Student: The target is the nucleoside diphosphate kinase regulator from Oxalobacteraceae: MKPEIFVLASDAERLENIADRLPASAVDCKNALLDELARADIVEADQLPARVVTMNSSVRFEVSEPREEFCLTLVYPADLNTAPNQISVLTPMGTALLGMAEGNTIEWPRRDGQAVQVRVLEVLSQWNGQACLRAAQ

The starting binder is a nanobody: EVQLVESGGGLVQPGGSLRLSCAASGRLVSNLYVGWFRQAPGQEREFVALIPGVPADKDYSDSAKGRFTISRDNAKNTVYLQMNSLKPEDTGVYFCAARPEEGDEFQYWGQGTQVTVSS

Structure prediction before any mutation:
């Protein structure tokens, strides 16, 4: 059972437009993103719960087995650049993290058929990636 | 848009080691599936190793497992293939290839780097 997710209305509108313009070679990506938006609570900024992953949030999360921690900033594809610690919302992990709250866990399929757990540890309100430097140390 | 440049190939004796590098530009390697493929003369190109973006759920061919290690340096936007315990049958041209994680086919390819294992 997947946790509920929350998405800002402005982000949802922009993400739907991006998904609609994806090429046929990205149909799995398109479907995954639209499915997440369809199940999300679409809210205005004053209704968004605290510590929810939004576009441009930095998020610290862990993957089980083997246990590994990451800190990445969730960005729109147009904003992706060569700065470290960015992840596009169009990647499978970026789509999965969108709208998750701190403490939420999802299952993630591995290539060998085993599932691992992905847990959101901390949502950081930074737009330039500096939050991830502090989290890493 | 994505460009891949391999380096680190060369001549090595059996049992030796080499480290291949694949420097990427145009997109972060943390947002790509990056793989190494190789082709010996008269043979079809074959898969060697793969590193996805996040999580880095690495994959290896049977012939590479236990001897080769794929890794990634996000700061240098570079993927590496550490090849240990090299055998003559590892001889070939090694290609770095990438696909976006939102796509489903390897569409970006490097020029290749020659690896020769002989006494």
């Amino acid at each position: 059972m997947k946790p509920e997710i929350f998405v800002l209305a402005s982000d949802a509108e922009r993400l739907e437009n991006i998904a609609d313009r994806l090429p046929a070679s990205a149909v799995d990506c398109k479907n995954a993103l639209l499915d997440e938006l369809a199940r999300a609570d679409i809210v205005e900024a004053d209704q968004l719960p605290a510590r929810v992953v939004t576009m441009n949030s930095s998020v610290r999360f862990e993957v089980s087995e083997p246990r590994e921690e990451f800190c990445l900033t969730l960005v729109y594809p147009a904003d992706l650049n060569t700065a470290p610690n960015q992840i596009s919302v169009l990647t499978p992990m970026g789509t999965a993290l969108l709208g998750m709250a701190e403490g939420n866990t999802i299952e993630w399929p591995r290539r060998d058929g085993q599932a691992v757990q992905v847990r959101v540890l901390e949502v950081l309100s930074q737009w330039n990636g500096q939050a991830c430097l502090r989290a890493a140390q | 848009e994505v460009q891949l440049v391999e380096s680190g190939g060369g001549l090595v004796q059996p049992g030796g080691s080499l480290r291949l590098s694949c420097a990427a530009s145009g997109r972060l390697v943390s947002n790509l599936y990056v793989g190494w493929f190789r082709q010996a003369p008269g043979q079809e190109r074959e898969f060697v190793a793969l590193i996805p973006g996040v999580p880095a759920d690495k994959d290896y061919s049977d012939s590479a497992k236990g001897r080769f290690t794929i890794s990634r340096d996000n700061a240098k936007n570079t993927v590496y293939l550490q090849m240990n315990s090299l055998k003559p049958e590892d001889t070939g041209v090694y290609f770095c290839a990438a696909r976006p994680e939102e796509g489903d086919e390897f569409q970006y390819w490097g020029q290749g780097t020659q690896v020769t294992v002989s006494s």

Tutor: Every structure and outcome here is computed, and nothing about binding has been measured.

Student: Numbering sequentially along each chain, what does serine in place of the binder's Pro52, in CDR2, do?

Tutor: Pro52 has no contacts to describe, since the starting design cannot be placed reliably on the target. The predicted effect is large and positive, and this becomes the template, the best design so far, on which the next change is made. Ser52 makes no consistent contact here, so any explanation is indirect; perhaps removing proline frees the loop's backbone.

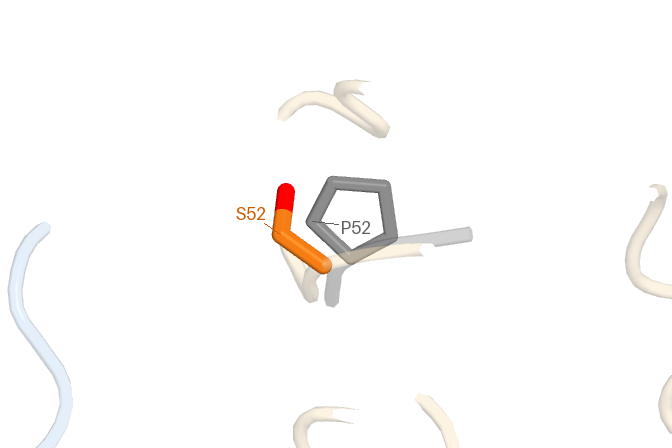
Serine (orange) in place of Pro52 (gray), with no target residue (otherwise blue) near enough to draw. Here and below, any dashes link polar atoms that lie close in one sampled model; a bond that most other predictions lack is treated as absent in the text.

Student: What about tyrosine in place of Leu28, in CDR1?

Tutor: Leu28 rests against the target's Thr82 and Gln86. Tyrosine comes out behind in the prediction, so leucine stays. Tyr28 meets target Asn81, Ala83 and Pro84, and its backbone hydrogen-bonds to Asn81. However, binder Asn31 loses its hydrogen bonds to the target backbone at Gln86 and Ser88, which may outweigh the gains.

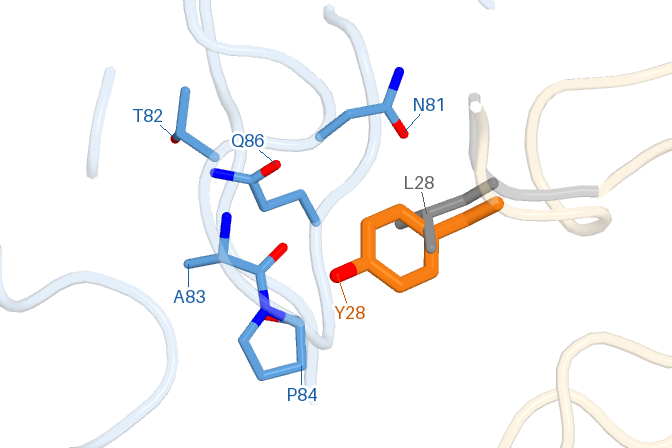
Tyrosine in place of Leu28, with target Asn81, Thr82, Ala83, Pro84 and Gln86.

Student: And isoleucine in place of Pro55, in CDR2, with glutamine in place of Glu102, in CDR3?

Tutor: Pro55 sits against the target's Val63, Met93 and Trp108, and Glu102 against its Cys29. The pair is predicted to be strongly deleterious and is dropped. No reliable pose remains. Proline's compact ring may suit that hydrophobic patch, but this step cannot separate the changes.

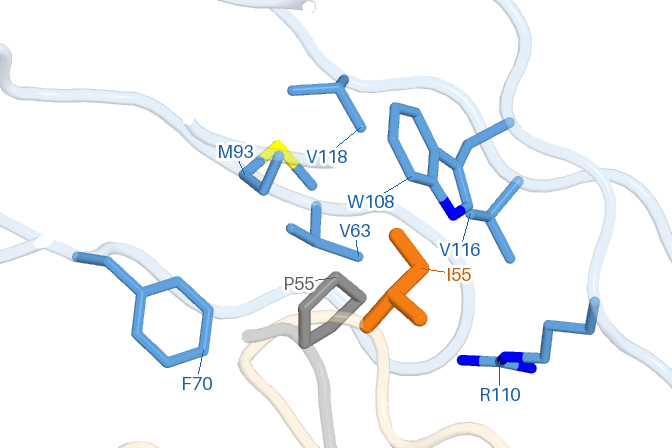
Isoleucine in place of Pro55, with target residues including Val63, Phe70, Met93 and Trp108.

Student: How does lysine in place of Gly103, in CDR3, fare?

Tutor: Gly103 only grazes the target's Ser25. The predicted effect is negative, and glycine stays. Lysine merely brushes target Pro23, so it may sacrifice glycine's backbone freedom for little return.

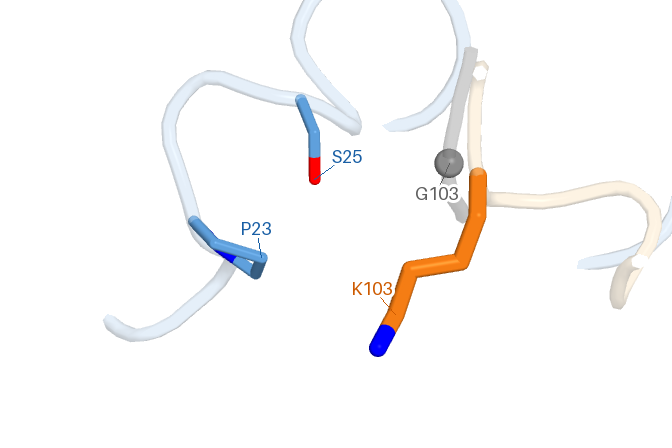
Lysine in place of Gly103, with target Pro23 and Ser25.

Student: What of isoleucine in place of Leu28, together with arginine in place of Glu101, in CDR3?

Tutor: Leu28 contacts the target's Thr82 and Gln86, and Glu101 its Thr91. This step comes out far behind in the prediction and is discarded. The binder has no dependable placement. Either branching near the backbone at 28 or charge reversal at 101 could be responsible.

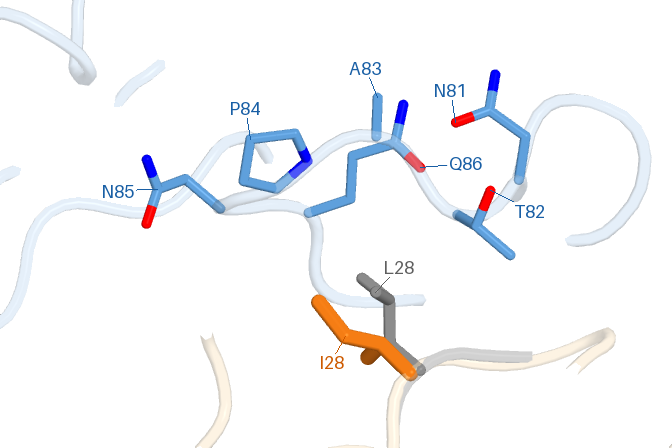
Isoleucine in place of Leu28, overlaid on the template's pose, with target Asn81 through Gln86.

Student: And arginine in place of Gly26, in CDR1?

Tutor: Gly26 just reaches the target's Thr82. The change is predicted to be neutral, so the template stands. Arginine touches that residue just as lightly, suggesting a peripheral position. A backbone hydrogen bond between binder Asp104 and target Ser25 disappears without evident cost.

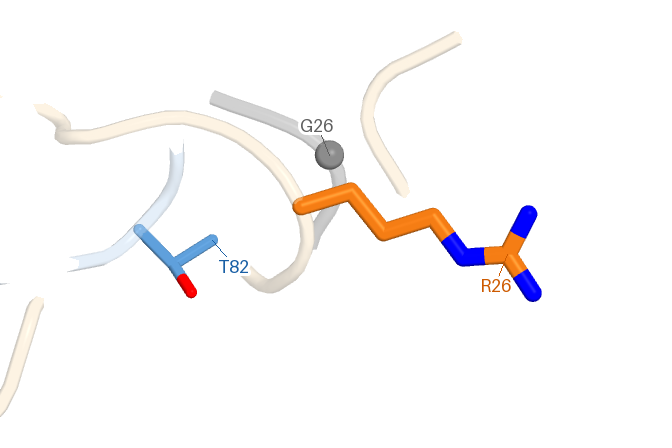
Arginine in place of Gly26, with target Thr82.

Student: What happens with alanine in place of Tyr33, in CDR1, and arginine in place of Pro100, in CDR3?

Tutor: Tyr33 skims the target's Pro92, while Pro100 has no regular partner. The pair comes out ahead in the prediction, and both changes enter the template. Neither new residue holds a target contact, but binder Val54 now meets target Ile87, and binder Asp57 forms a salt bridge with target Arg111. The loops may settle differently, though neither change can be credited alone.

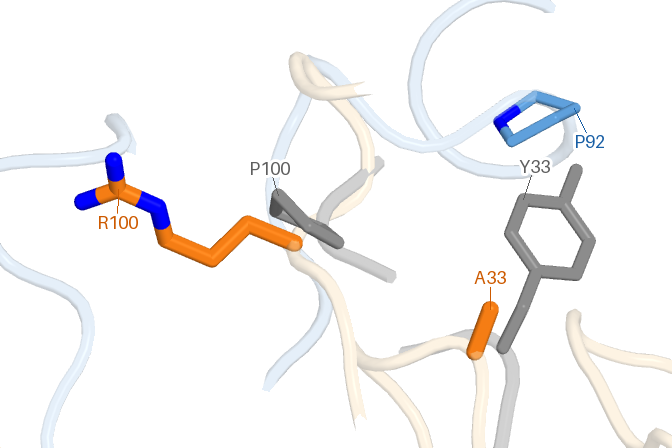
Alanine in place of Tyr33 and arginine in place of Pro100, with target Pro92.

Student: How about leucine in place of Glu102?

Tutor: In this template Glu102 lies against the target's Leu90. The predicted effect is strongly negative, so glutamate stays. No trustworthy pose emerges. The contacts do not explain this, since leucine would seem a reasonable neighbour for another leucine.

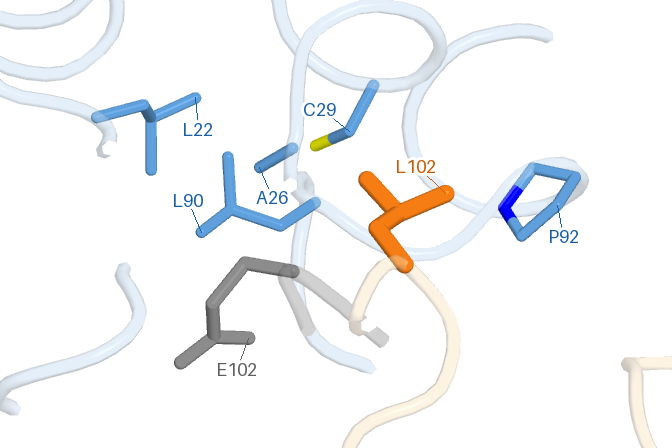
Leucine in place of Glu102, overlaid on the template's pose, with target residues including Cys29, Leu90 and Pro92.

Student: And phenylalanine in place of Leu28?

Tutor: Leu28 still leans on the target's Thr82 and Gln86. Phenylalanine is predicted to be deleterious and is not kept. It lies against target Pro84 and Asn85 instead, while binder Asn31 parts from target Leu80 and binder Asp57 loses its hydrogen bond to the backbone of target Arg111. The ring may be too bulky to sit where leucine does.

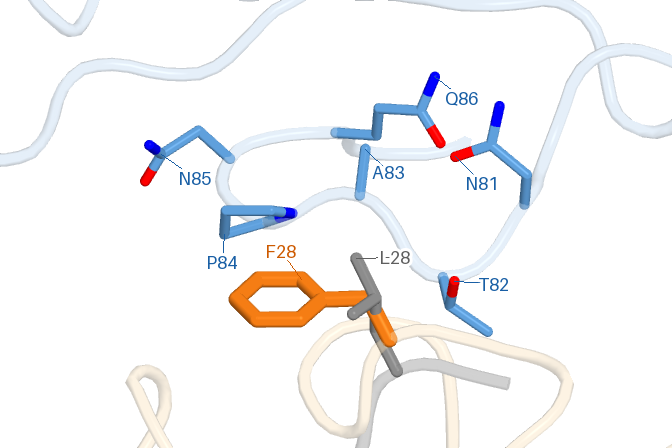
Phenylalanine in place of Leu28, with target Asn81 through Gln86.

Student: What about tyrosine in place of Lys58, in CDR2, plus asparagine in place of Glu101?

Tutor: Lys58 brushes the target's Arg111, and Glu101 lies along its Thr91 and Pro92. Together the changes come out far behind in the prediction, and neither is kept. The pose becomes unreliable. Both steps altering Glu101 end this way, which suggests it matters, but each includes another change.

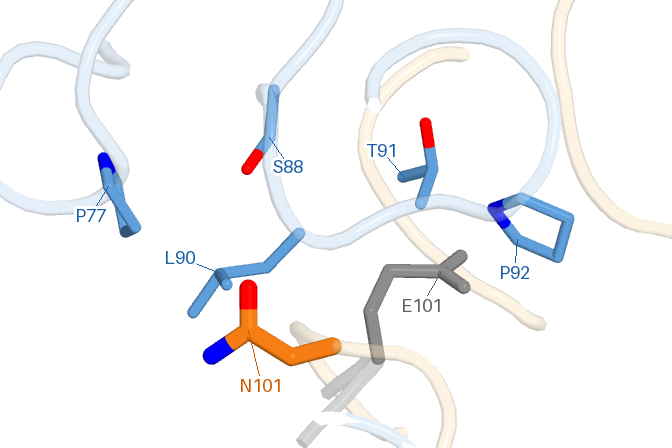
Asparagine in place of Glu101, with target residues including Leu90, Thr91 and Pro92.

Student: What does isoleucine in place of Leu50, in CDR2, do?

Tutor: Leu50 has only a glancing contact with the target's Arg111. The variant comes out level in the prediction, leaving the template unchanged. Ile50 has no lasting contact. Binder Pro55 gains target Phe70, but binder Arg99 approaches the like-charged target Arg111, so small effects may cancel.

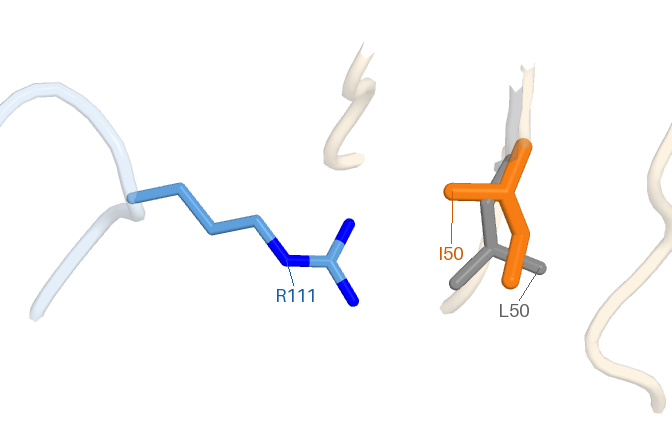
Isoleucine in place of Leu50, with target Arg111.

Student: And tryptophan in place of Pro55?

Tutor: Pro55 nestles against the target's Val63 and Trp108. Tryptophan is predicted to be severely deleterious, so proline remains. The binder no longer finds a convincing pose. Hydrophobicity alone seems insufficient here; the site probably needs proline's small size, its backbone constraint, or both.

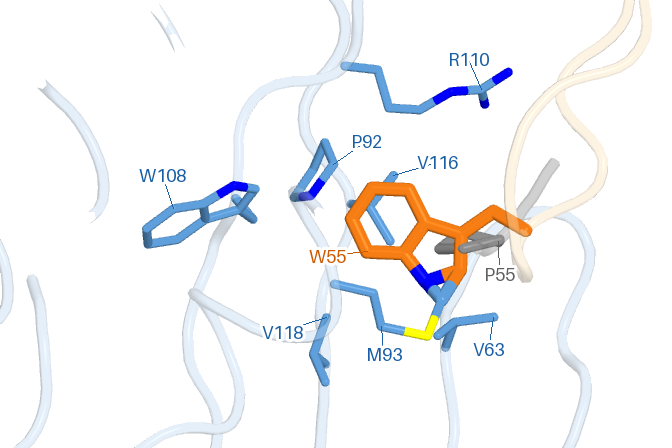
Tryptophan in place of Pro55, with target residues including Val63, Met93 and Trp108.

Student: What about proline in place of Arg27 and glutamine in place of Asn31, both in CDR1?

Tutor: Both original residues touch the target's Leu80. Asn31 also contacts target Ile87 and hydrogen-bonds to the target backbone at Gln86 and Ser88. The predicted effect is large and negative, and the template stands. There is no credible pose to inspect. Glutamine's extra length could misplace the amide, or proline could distort the loop.

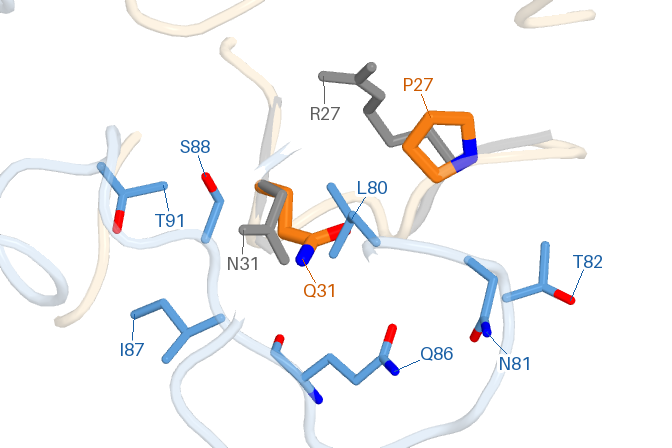
Glutamine in place of Asn31 and proline in place of Arg27, overlaid on the template's pose, with target residues including Leu80, Gln86 and Ser88.

Student: How does lysine in place of Leu28 fare?

Tutor: Leucine spans the target's Thr82 and Gln86. Lysine comes out behind in the prediction and is set aside. It keeps only Thr82, and binder Arg27 loses target Leu80. A flexible, charged chain probably covers this surface less well.

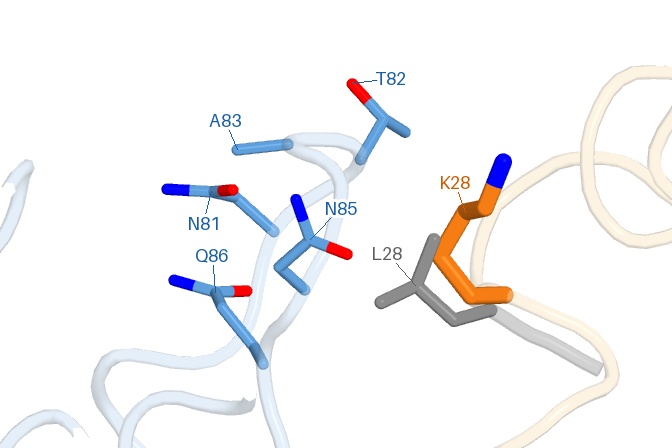
Lysine in place of Leu28, with target residues including Thr82 and Gln86.

Student: And lysine in place of Asp57, in CDR2, with alanine in place of Glu102?

Tutor: Asp57 lies against the target's Arg111, forming a salt bridge and a hydrogen bond to its backbone, while Glu102 touches target Leu90. This step is predicted to be strongly deleterious and is dropped. The pose shifts: Lys57 meets target Arg110 and Asp112, Ala102 makes only faint contacts, and binder Pro55 leaves target Trp108. Reversing the charge beside Arg111 is a plausible cause, though alanine may contribute.

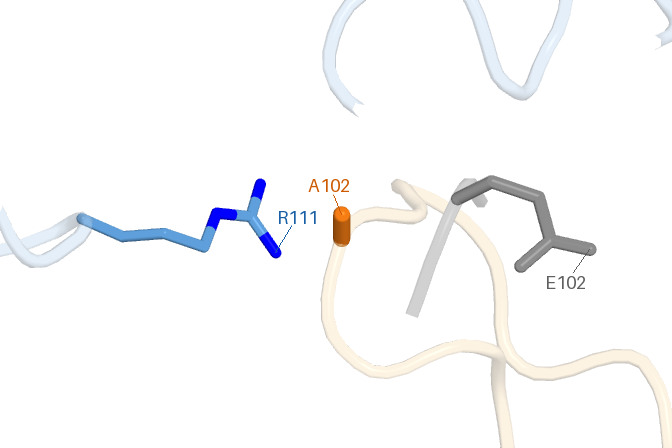
Alanine in place of Glu102, with the template overlaid on the variant's pose and target Arg111 drawn.

Student: What about threonine in place of Lys58?

Tutor: Lys58 only grazes the target's Arg111. Threonine is predicted to be beneficial and joins the template. Its own contact is equally slight, but neighbouring Asp57 now touches target Arg110 and adds a hydrogen bond from its own backbone to target Arg111. Removing a positive charge may let the loop sit closer to these arginines.

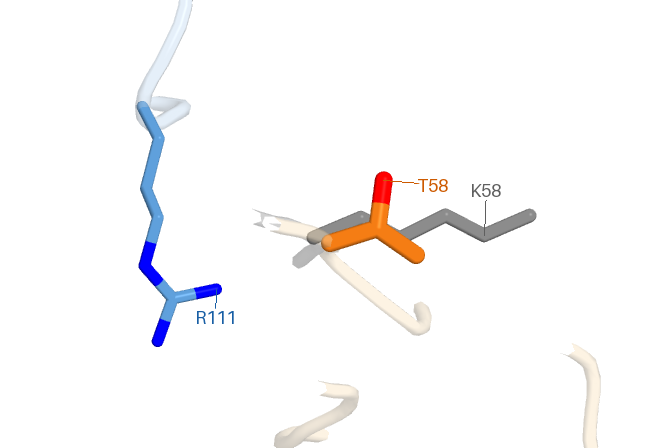
Threonine in place of Lys58, with target Arg111.

Student: On this template, what does leucine in place of Glu102 do?

Tutor: Glu102 now rests on the target's Cys29 and Leu90. The predicted effect is neutral, and glutamate is retained. Leucine reaches target Asp28, Cys29 and Pro92, perhaps offsetting contacts lost by binder Arg27, Glu101 and Asp104. The same change falls far behind when Lys58 is present, so its effect appears to depend on the rest of the binder, in a way the contacts leave unexplained.

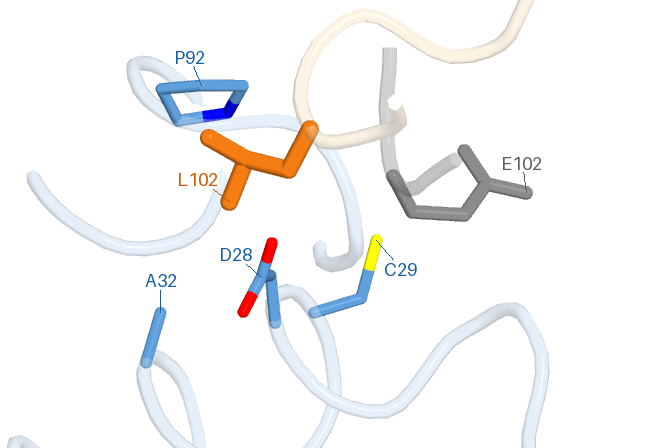
Leucine in place of Glu102, with the template overlaid on the variant's pose and target Asp28, Cys29, Ala32 and Pro92 drawn.

Student: And phenylalanine in place of Glu102?

Tutor: Glutamate's partners are again the target's Cys29 and Leu90. Phenylalanine comes out behind in the prediction and is not adopted. It keeps both and adds target Ala26, but binder Asp104 loses target Ser25. The ring may nudge the loop, though leucine loses that contact too, so the loss alone is no explanation.

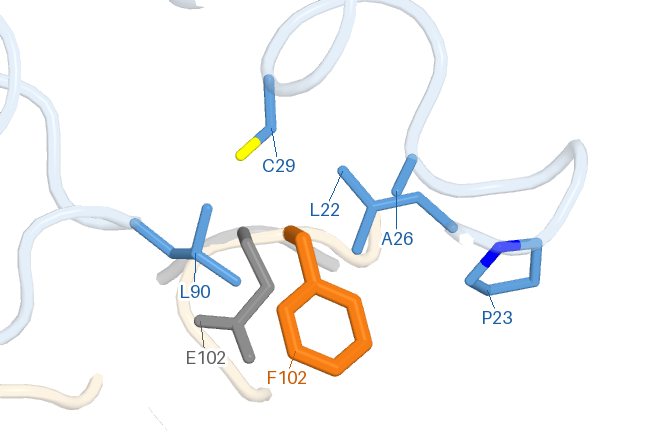
Phenylalanine in place of Glu102, with target residues including Ala26, Cys29 and Leu90.

Student: Which design is best overall?

Tutor: It is the template carrying Ala33, Ser52, Thr58 and Arg100: EVQLVESGGGLVQPGGSLRLSCAASGRLVSNLAVGWFRQAPGQEREFVALISGVPADTDYSDSAKGRFTISRDNAKNTVYLQMNSLKPEDTGVYFCAARREEGDEFQYWGQGTQVTVSS

It comes out far ahead of the start in the prediction, with moderate confidence in its modelled interface.

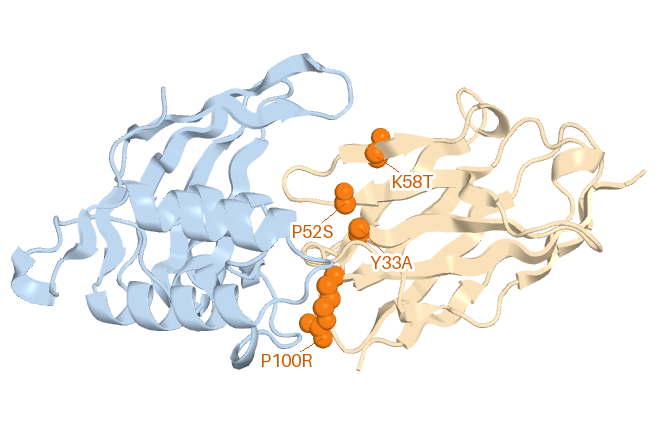
The final complex, with the target pale blue, the binder pale orange and side chains differing from the start as orange spheres.

Student: What does this target want from a binder?

Tutor: The predictions favor compact hydrophobic side chains in CDR2: Val54 against the target's Phe61, Phe70, Leu72 and Ile87, and Pro55 against its Val63, Phe70 and Trp108. Nearby, they favor acidic Asp57 paired with target Arg111, supported by small polar Ser52, which hydrogen-bonds to that arginine in the final design, and uncharged threonine at 58.

In CDR1, they favor leucine at 28 against target Thr82 and Gln86, and Asn31's short amide on the target backbone, with Arg27 beside target Leu80. In CDR3, Glu101 covers target Thr91 and Pro92, Glu102 meets target Cys29 and Leu90, and Asp104 touches target Ser25.

They disfavor aromatic rings or lysine at binder position 28, proline at 52, tryptophan at 55, phenylalanine at 102 and lysine at 103. Replacing Asn31, Asp57 or Glu101 also looks risky, though that evidence comes only from paired changes. Once a pose is established, the predictions favor preserving its main contacts and adjusting the lightly engaged residues around them.